# Design review: a nanobody against a Corallococcus DUF4168 protein

The starting design is a 114-residue nanobody (VHH) that sets all three CDR loops against a helical face of its target, a DUF4168 domain-containing protein from Corallococcus.

Target: MAGVNGVGGGGNVQQTRSSGSSEAEKTQVYKDALGSAVNQLAKDKGSVRYLGDSRIEKMKTKVNDEMAKFMQANPNATKEEIKAQADKVISKHQGNTLFEKIRDDNFFNNLMKRRKELLSDMWG

Starting design: DVQLQESGGGLVQAGGSLRLSCAASGSISSFFERGWWRQAPGKEREFVARILFLGSTELADSVKGRFTISIDSAENTLALQMNRLKPEDTAVYYCFAELFNDYWGQGTQVTVSS

Structure prediction before any mutation:
Amino acid sequence: MAGVNGVGGGGNVQQTRSSGSSEAEKTQVYKDALGSAVNQLAKDKGSVRYLGDSRIEKMKTKVNDEMAKFMQANPNATKEEIKAQADKVISKHQGNTLFEKIRDDNFFNNLMKRRKELLSDMWG
Amino acid sequence: DVQLQESGGGLVQAGGSLRLSCAASGSISSFFERGWWRQAPGKEREFVARILFLGSTELADSVKGRFTISIDSAENTLALQMNRLKPEDTAVYYCFAELFNDYWGQGTQVTVSS
Repeated sequence: MAGVNGVGGGGNVQQTRSSGSSEAEKTQVYKDALGSAVNQLAKDKGSVRYLGDSRIEKMKTKVNDEMAKFMQANPNATKEEIKAQADKVISKHQGNTLFEKIRDDNFFNNLMKRRKELLSDMWG
Repeated sequence: DVQLQESGGGLVQAGGSLRLSCAASGSISSFFERGWWRQAPGKEREFVARILFLGSTELADSVKGRFTISIDSAENTLALQMNRLKPEDTAVYYCFAELFNDYWGQGTQVTVSS
């Protein structure tokens, strides 16, 4: 309706909506998606203990960097598109973080197993 | 953890200019917002200018037309160009960033004399 095909009678005061208001709403969609994912990790106490705060913070940083690039490259993305991309990026980095932890634990465990086997062979 | 460090404050005559800089330890382009706030003696800290996540800028009405905010991505710094300074602009200026927490610099004094 603001686009009436004629100027309405008199001087319409055009309220310039700050682009920050619309931008803030889009940013909030991403912030909510990340917050929900982090909260879900907190409810799964095994995941929090297993990954640790440092890995979770690094994961959040990687997600944020990727989403910043996406949103800056796609200024016309809808809230729904931002949500979908956020969920995808979050899922990817959660998976990468878990894989890295499992890999690192397996390496450490193999070292400890080998050390125990060497000690057992010496006494055993 | 993000660390912010302001520079560029000082004493200037009314009508003069100053340029504040804020160095950040994290990628300043990835913050949800970054900007400047100021606090005059005996007053509450007040908003000056910010750049939002997608690059939109917002300035307080009291500084529009006089102050300009920008990011230098190569230097990873936030700048506030302050022109036509008034005694009313005298304050400690704080760099602010929002990422997963709110982060504040230690502040830089700007003093505008008559």

Nothing here is measured in a lab: structures and outcomes are all computed. Numbering is sequential along each chain and follows no antibody scheme.

In CDR1, F32 lies against target Y30 and K31. In CDR2, F53 and L54 cover a patch around target M71, and S56 hydrogen-bonds to target E23. In CDR3, E98 forms a salt bridge with target K31, and F100 reaches target L34. Each mutant is made from the best design so far, called the working design.

## The CDR3 edge

The first mutant is E33W+F100Y. E33 has no steady target contact, while F100 rests on target L34, K60 and N64. Judged against the working design, the pair confers greatly diminished predicted binding. It has no reliable pose, so contacts cannot explain the loss.

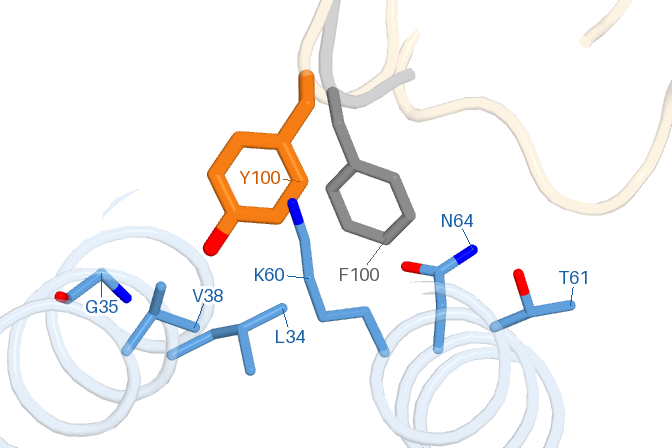
F100Y overlaid on the earlier pose near target L34, K60 and N64, with the old side chain gray, the new one orange and target residues blue. Only one of the repeated predictions is pictured each time, with dashes for its possible hydrogen bonds; the text counts only contacts that most of the models share.

F53M+F100E changes F100 together with F53, which lies against target T27, Y30, A68 and M71. Predicted affinity declines steeply, and no placement is trustworthy. Removing two contacting rings may cost too much nonpolar surface.

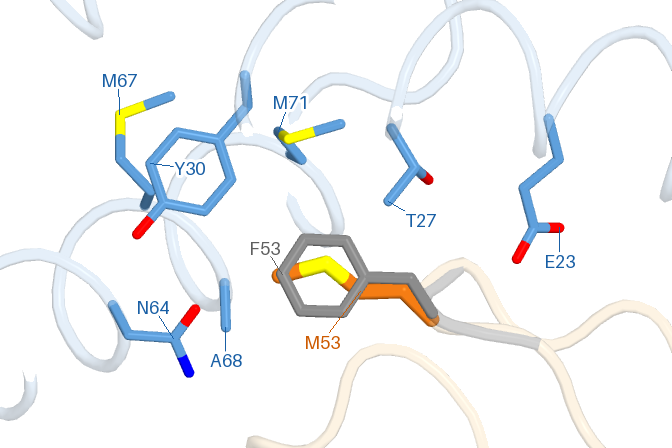
F53M overlaid on the earlier pose, among target T27, Y30, A68 and M71.

E58Y+F100R replaces the same CDR3 ring along with E58, which grazes target S18, G20 and S21. The modelled interface is plausibly far less stable, and its geometry is uncertain. An arginine near target K60 could be unfavorable, but that change is not isolated.

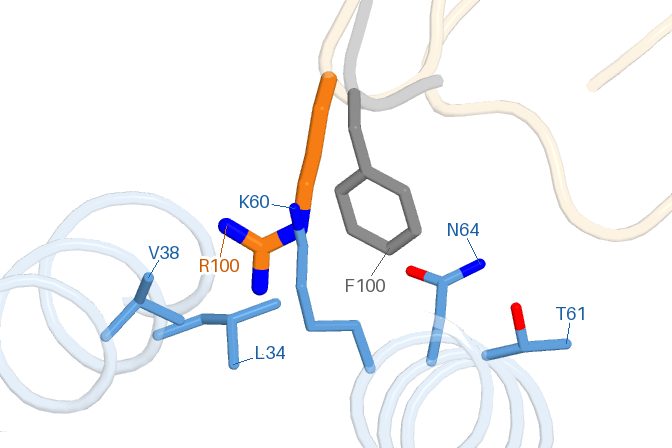
F100R overlaid on the earlier pose, near target L34, V38 and K60.

## The CDR1 and CDR2 face

F53Y+L54F+F100W enlarges the contacting rings at 53 and 100, as well as L54, which leans on target E23 and M71. These changes confer diminished predicted binding relative to the working design. Crowding is possible, though there is no dependable pose to show it.

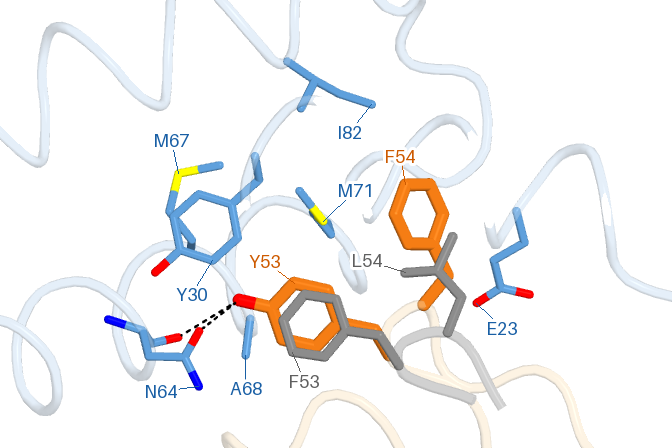
F53Y and L54F near target E23, Y30, M67 and M71.

S30T+L54I+S56P alters S30, hydrogen-bonded to target N64 and D65, and two residues hydrogen-bonded to target E23. Expected affinity declines, and the pose is unresolved. Proline lacks both serine's hydroxyl and its backbone NH, which may undo the bonds at 56.

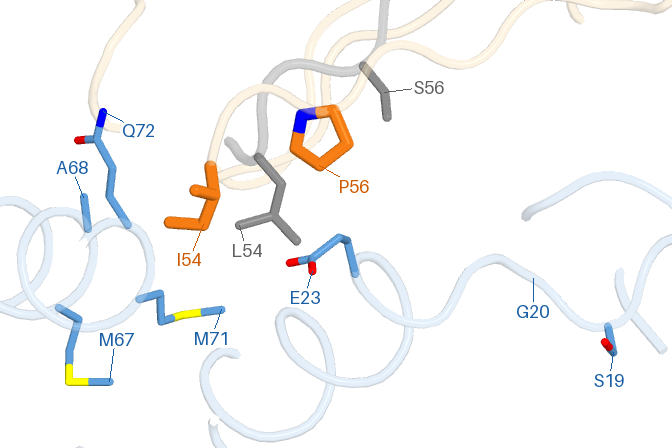
L54I and S56P near target E23, M71 and Q72.

In S29D+F32W+S56L, the serines being replaced bond to target Q72 and E23 respectively, and F32 touches target Y30 and K31. The interface is predicted to be much less stable. Without a credible placement, the cause stays open.

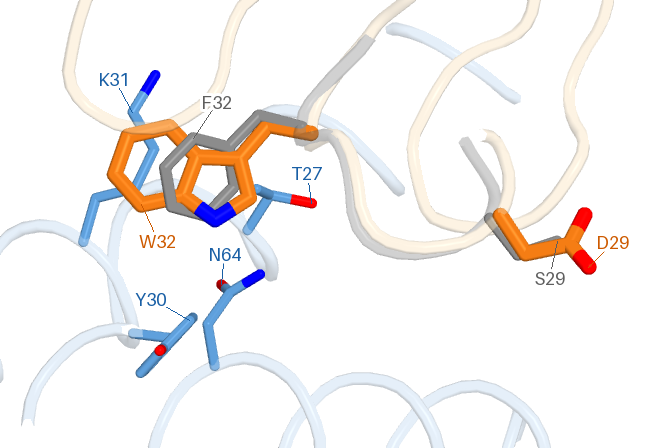
F32W and S29D overlaid on the earlier pose, near target Y30, K31 and N64.

F32H+E58R changes that same ring and the glutamate skimming the target loop around S21. Against the working design, it confers sharply diminished computed binding, with no settled pose. Histidine may be too polar to replace phenylalanine, or the charge reversal may be responsible.

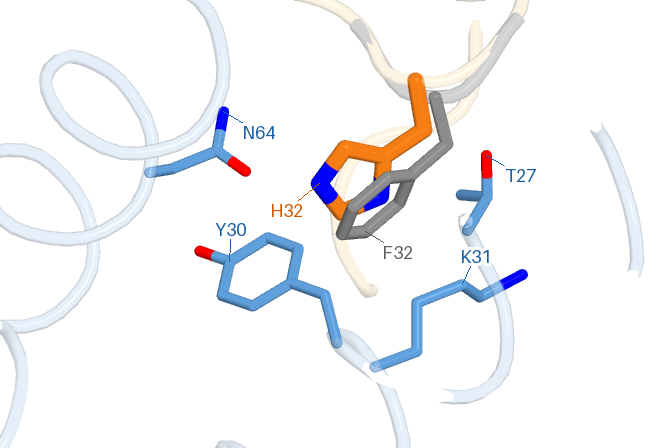
F32H overlaid on the earlier pose, beside target Y30 and K31.

S30R+L54Y replaces the serine bonded to target N64 and D65 and the leucine on target E23 and M71. Predicted affinity improves, and this becomes the working design. In a shifted pose, R30 forms a salt bridge with target E57. Y54 hydrogen-bonds to target E23, contacts target A68 and M71, and makes a backbone bond with target Q72. F32 gains target L34 and F53 gains target M67, while S56 loses a bond to target E23. Either the charge pair or the broader packing could account for the gain.

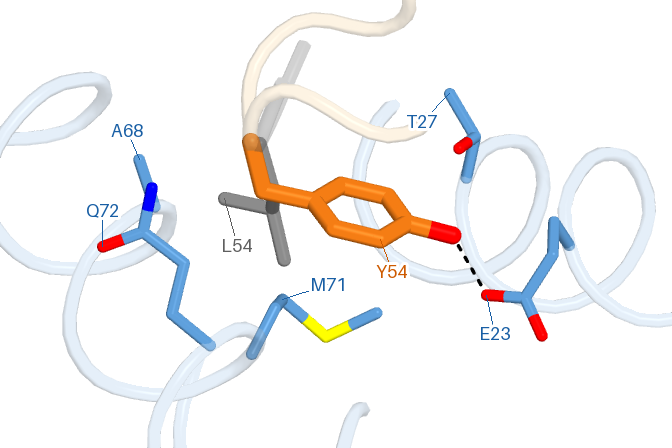
L54Y near target E23, A68, M71 and Q72, with the old binder overlaid on the new pose.

## CDR2 and CDR3 across the helices

S56W+F100Y+N101R follows. S56 now only brushes target E23, F100 touches target L34, G35, V38 and K60, and N101 has no steady partner. The modelled interface is plausibly far more stable, and all three changes carry forward. W56 lies against target E23, Y100 hydrogen-bonds to the backbone of target K31 and G35, and R101 makes no lasting contact. The pose moves, costing R30 its salt bridge and F53 its contact with target M71. The new packing and hydrogen bonds probably outweigh those losses. F100Y also appears in the unsuccessful first mutant, so its company seems to matter.

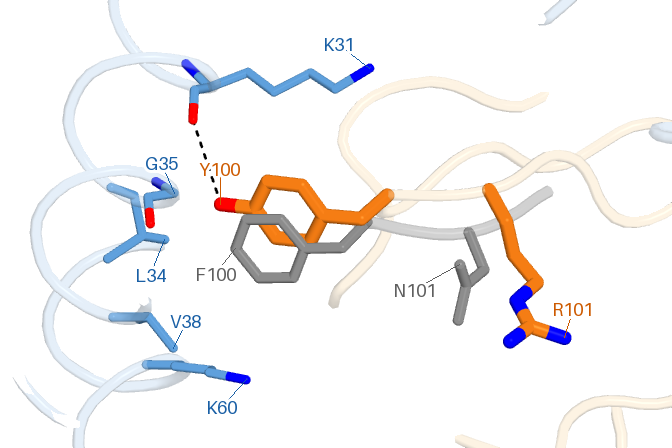
F100Y and N101R with target K31, L34 and G35.

Y54I+L99D+Y100F replaces the tyrosine bonded to target E23, a leucine grazing target K31, and the tyrosine bonded to the target backbone. It confers diminished predicted binding compared with the working design. I54 and F100 still pack against the target, but the tyrosines' side-chain hydrogen bonds disappear, as does the bond from E58 to target S21. D99 sits near the like charge of target E57. Any of these could contribute.

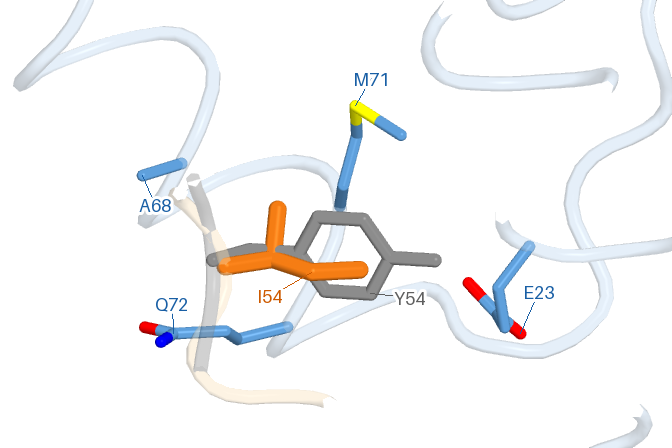
Y54I near target E23, A68 and M71, with the old binder overlaid on the new pose.

Y54F+L99D again changes the tyrosine on target E23, A68 and M71 and the leucine beside target K31. Computed affinity improves, making this the working design. As the pose shifts, F54 settles among target T27, Y30, M67, A68 and M71, while F53 gives up much of that patch and meets target N64. Framework W37 gains target V13, and L52 gains target A24. Dropping the hydroxyl plausibly suits the ring to this largely nonpolar site. D99 has no steady contact, though an indirect contribution cannot be excluded.

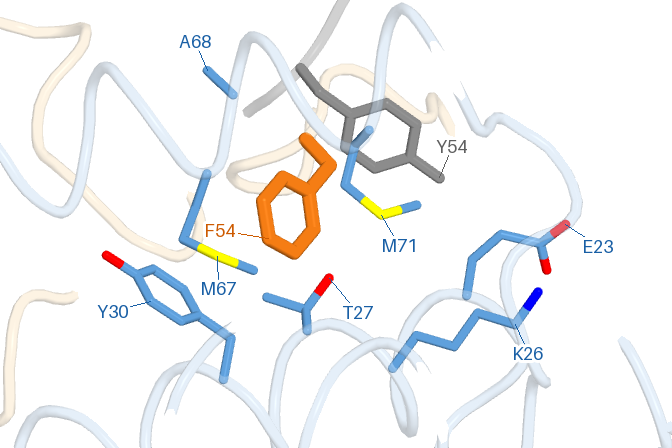
Y54F among target T27, Y30, M67, A68 and M71.

## The aromatic contacts and the target loop

E33D+R50Q+F54W alters that ring and two residues at the target loop: E33 pairs with target R17, and R50, close to the same arginine, bonds to the backbone of target S18. The interface is expected to be far less stable. D33 keeps the salt bridge and Q50 touches target R17, but W54 loses target T27, Y30 and M67, and W37 leaves target V13. Tryptophan may be too large to sit where phenylalanine does.

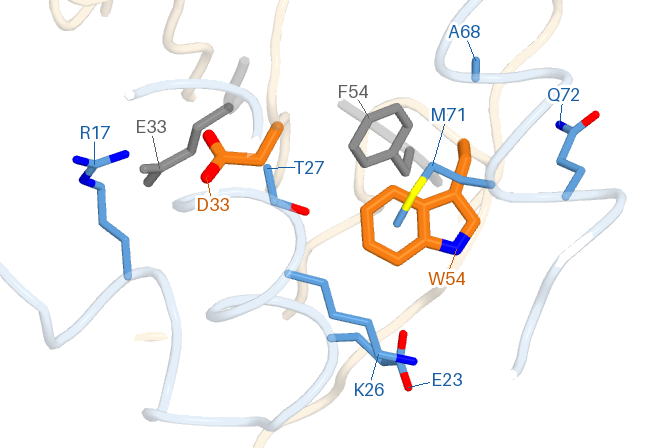
F54W and E33D with target R17, E23, A68 and M71.

F53G+Y100F removes the ring on target Y30 and N64 and the hydroxyl facing target K31 and G35. Judged against the working design, it confers greatly diminished predicted binding. G53 only grazes target T27, and F100 packs without hydrogen bonds. R30 regains its salt bridge in the altered pose, apparently too little to compensate.

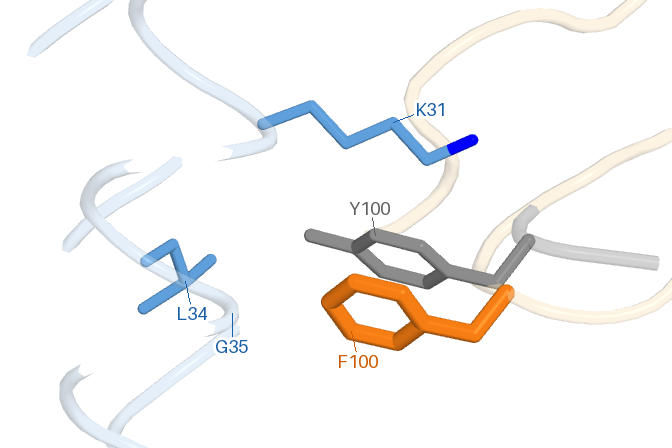
Y100F beside target K31, L34 and G35.

F54I+E58N changes the ring in the nonpolar patch and E58, which bonds to target S21 near the like charge of target E23. Predicted affinity falls steeply, with no reliable pose. Any relief of repulsion seems insufficient, perhaps because isoleucine cannot match the ring's reach.

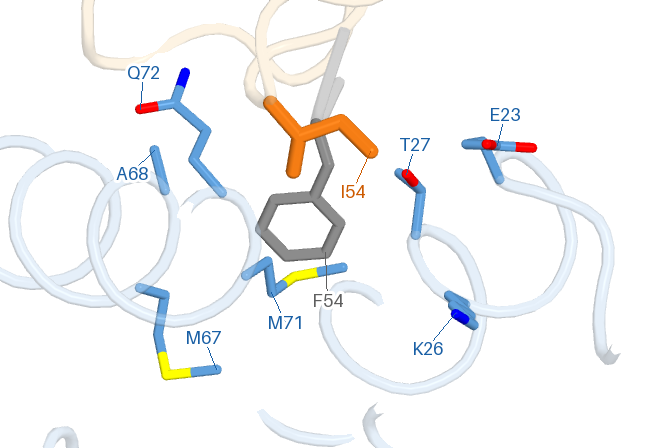
F54I near target T27, M67, A68 and M71.

F54L+Y100H replaces the rings on target M67 and M71 and on target K31 and G35. The modelled interface is plausibly much less stable, and its arrangement is unclear. Both smaller side chains may fall short of their partners.

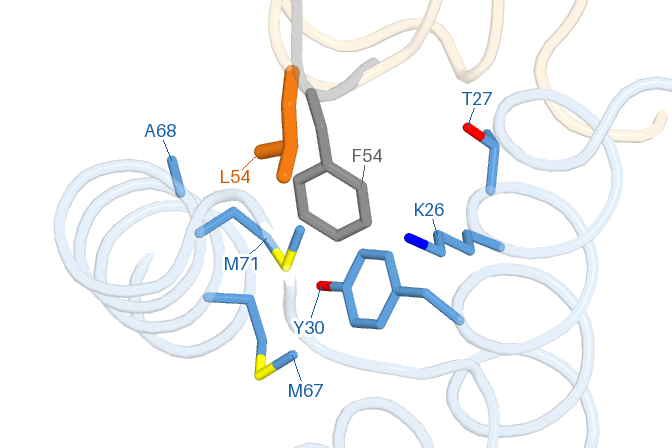
F54L overlaid on the earlier pose, among target Y30, M67 and M71.

R50F+F96P+Y100W changes two residues bonded to the target backbone, plus F96, which brushes target R17. It confers far weaker expected binding than the working design. No convincing pose emerges, though lost hydrogen bonds or a proline distorting the base of CDR3 are possible causes.

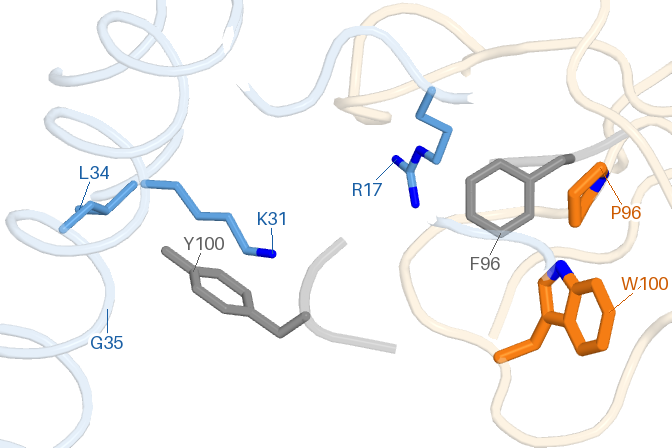
Y100W and F96P overlaid on the earlier pose, with target R17, K31 and G35.

F53R+F96V replaces the ring on target Y30 and N64 and the one skimming target R17. Computed affinity declines sharply, leaving the placement uncertain. A flexible, charged side chain may substitute poorly for the ring at 53.

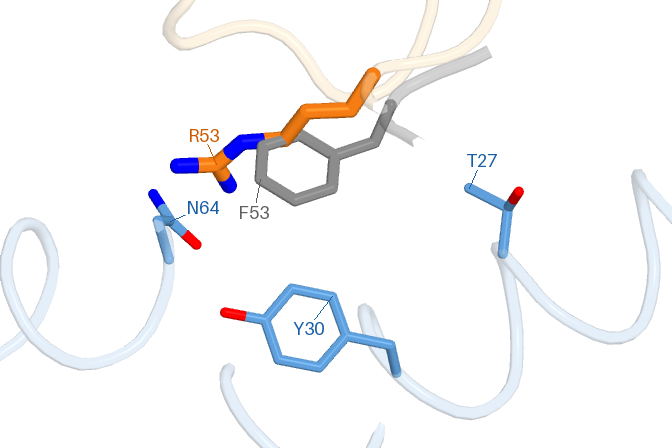
F53R overlaid on the earlier pose, near target T27, Y30 and N64.

F32E+E33D changes the ring on target Y30 and K31 and shortens the partner of target R17. The interface is predicted to be far less stable, with no dependable pose. Since D33 keeps its salt bridge in an earlier mutant, F32E is the likelier cause, though neither is tested alone.

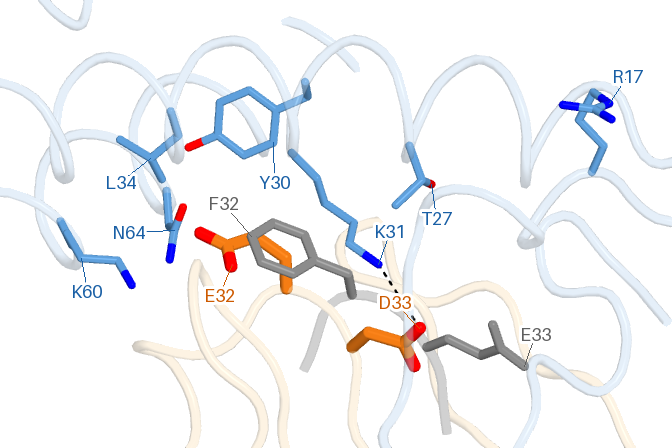
F32E and E33D with target R17, Y30 and K31.

## What the target wants from a binder

The best design overall is the Y54F+L99D mutant, which differs from the start by S30R+L54F+S56W+L99D+F100Y+N101R. Its predicted binding is far better than the starting design's, and its interface is modelled with confidence.

Final design: DVQLQESGGGLVQAGGSLRLSCAASGSISRFFERGWWRQAPGKEREFVARILFFGWTELADSVKGRFTISIDSAENTLALQMNRLKPEDTAVYYCFAEDYRDYWGQGTQVTVSS

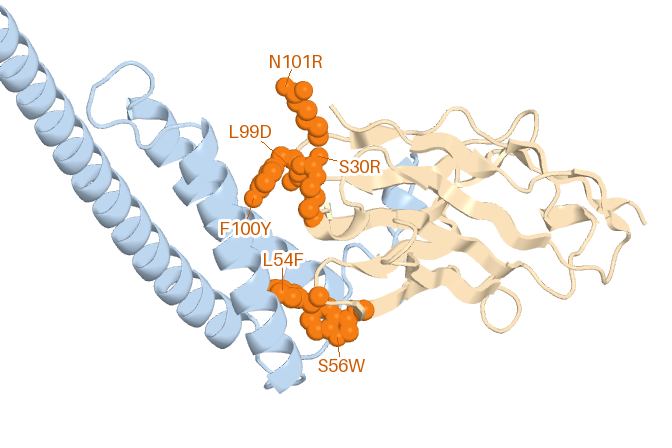
The whole final complex, with the target pale blue, the binder pale orange and side chains that differ from the start as orange spheres.

The predictions favor aromatic side chains along the target helices: F32 on target Y30 and K31, F53 on target Y30 and N64, F54 in the patch around target M67 and M71, and W56 on target E23, K26 and M71. At binder position 100 they favor tyrosine, which both packs and bonds to the target backbone.

Polar contacts flank these rings. E33 and E98 pair with target R17 and K31, while R50 and E58 bond to target S18 and S21. Framework W37, R45 and F47 cover the area around target V13 and T16. R30, D99 and R101 are carried along without a clear final contact.

The predictions argue against small or charged replacements for the binder's rings, against isoleucine, leucine or tryptophan in place of F54, and against removing the Y100 hydroxyl. Every mutant combines changes, so each preference is an inference, best rechecked whenever the pose shifts.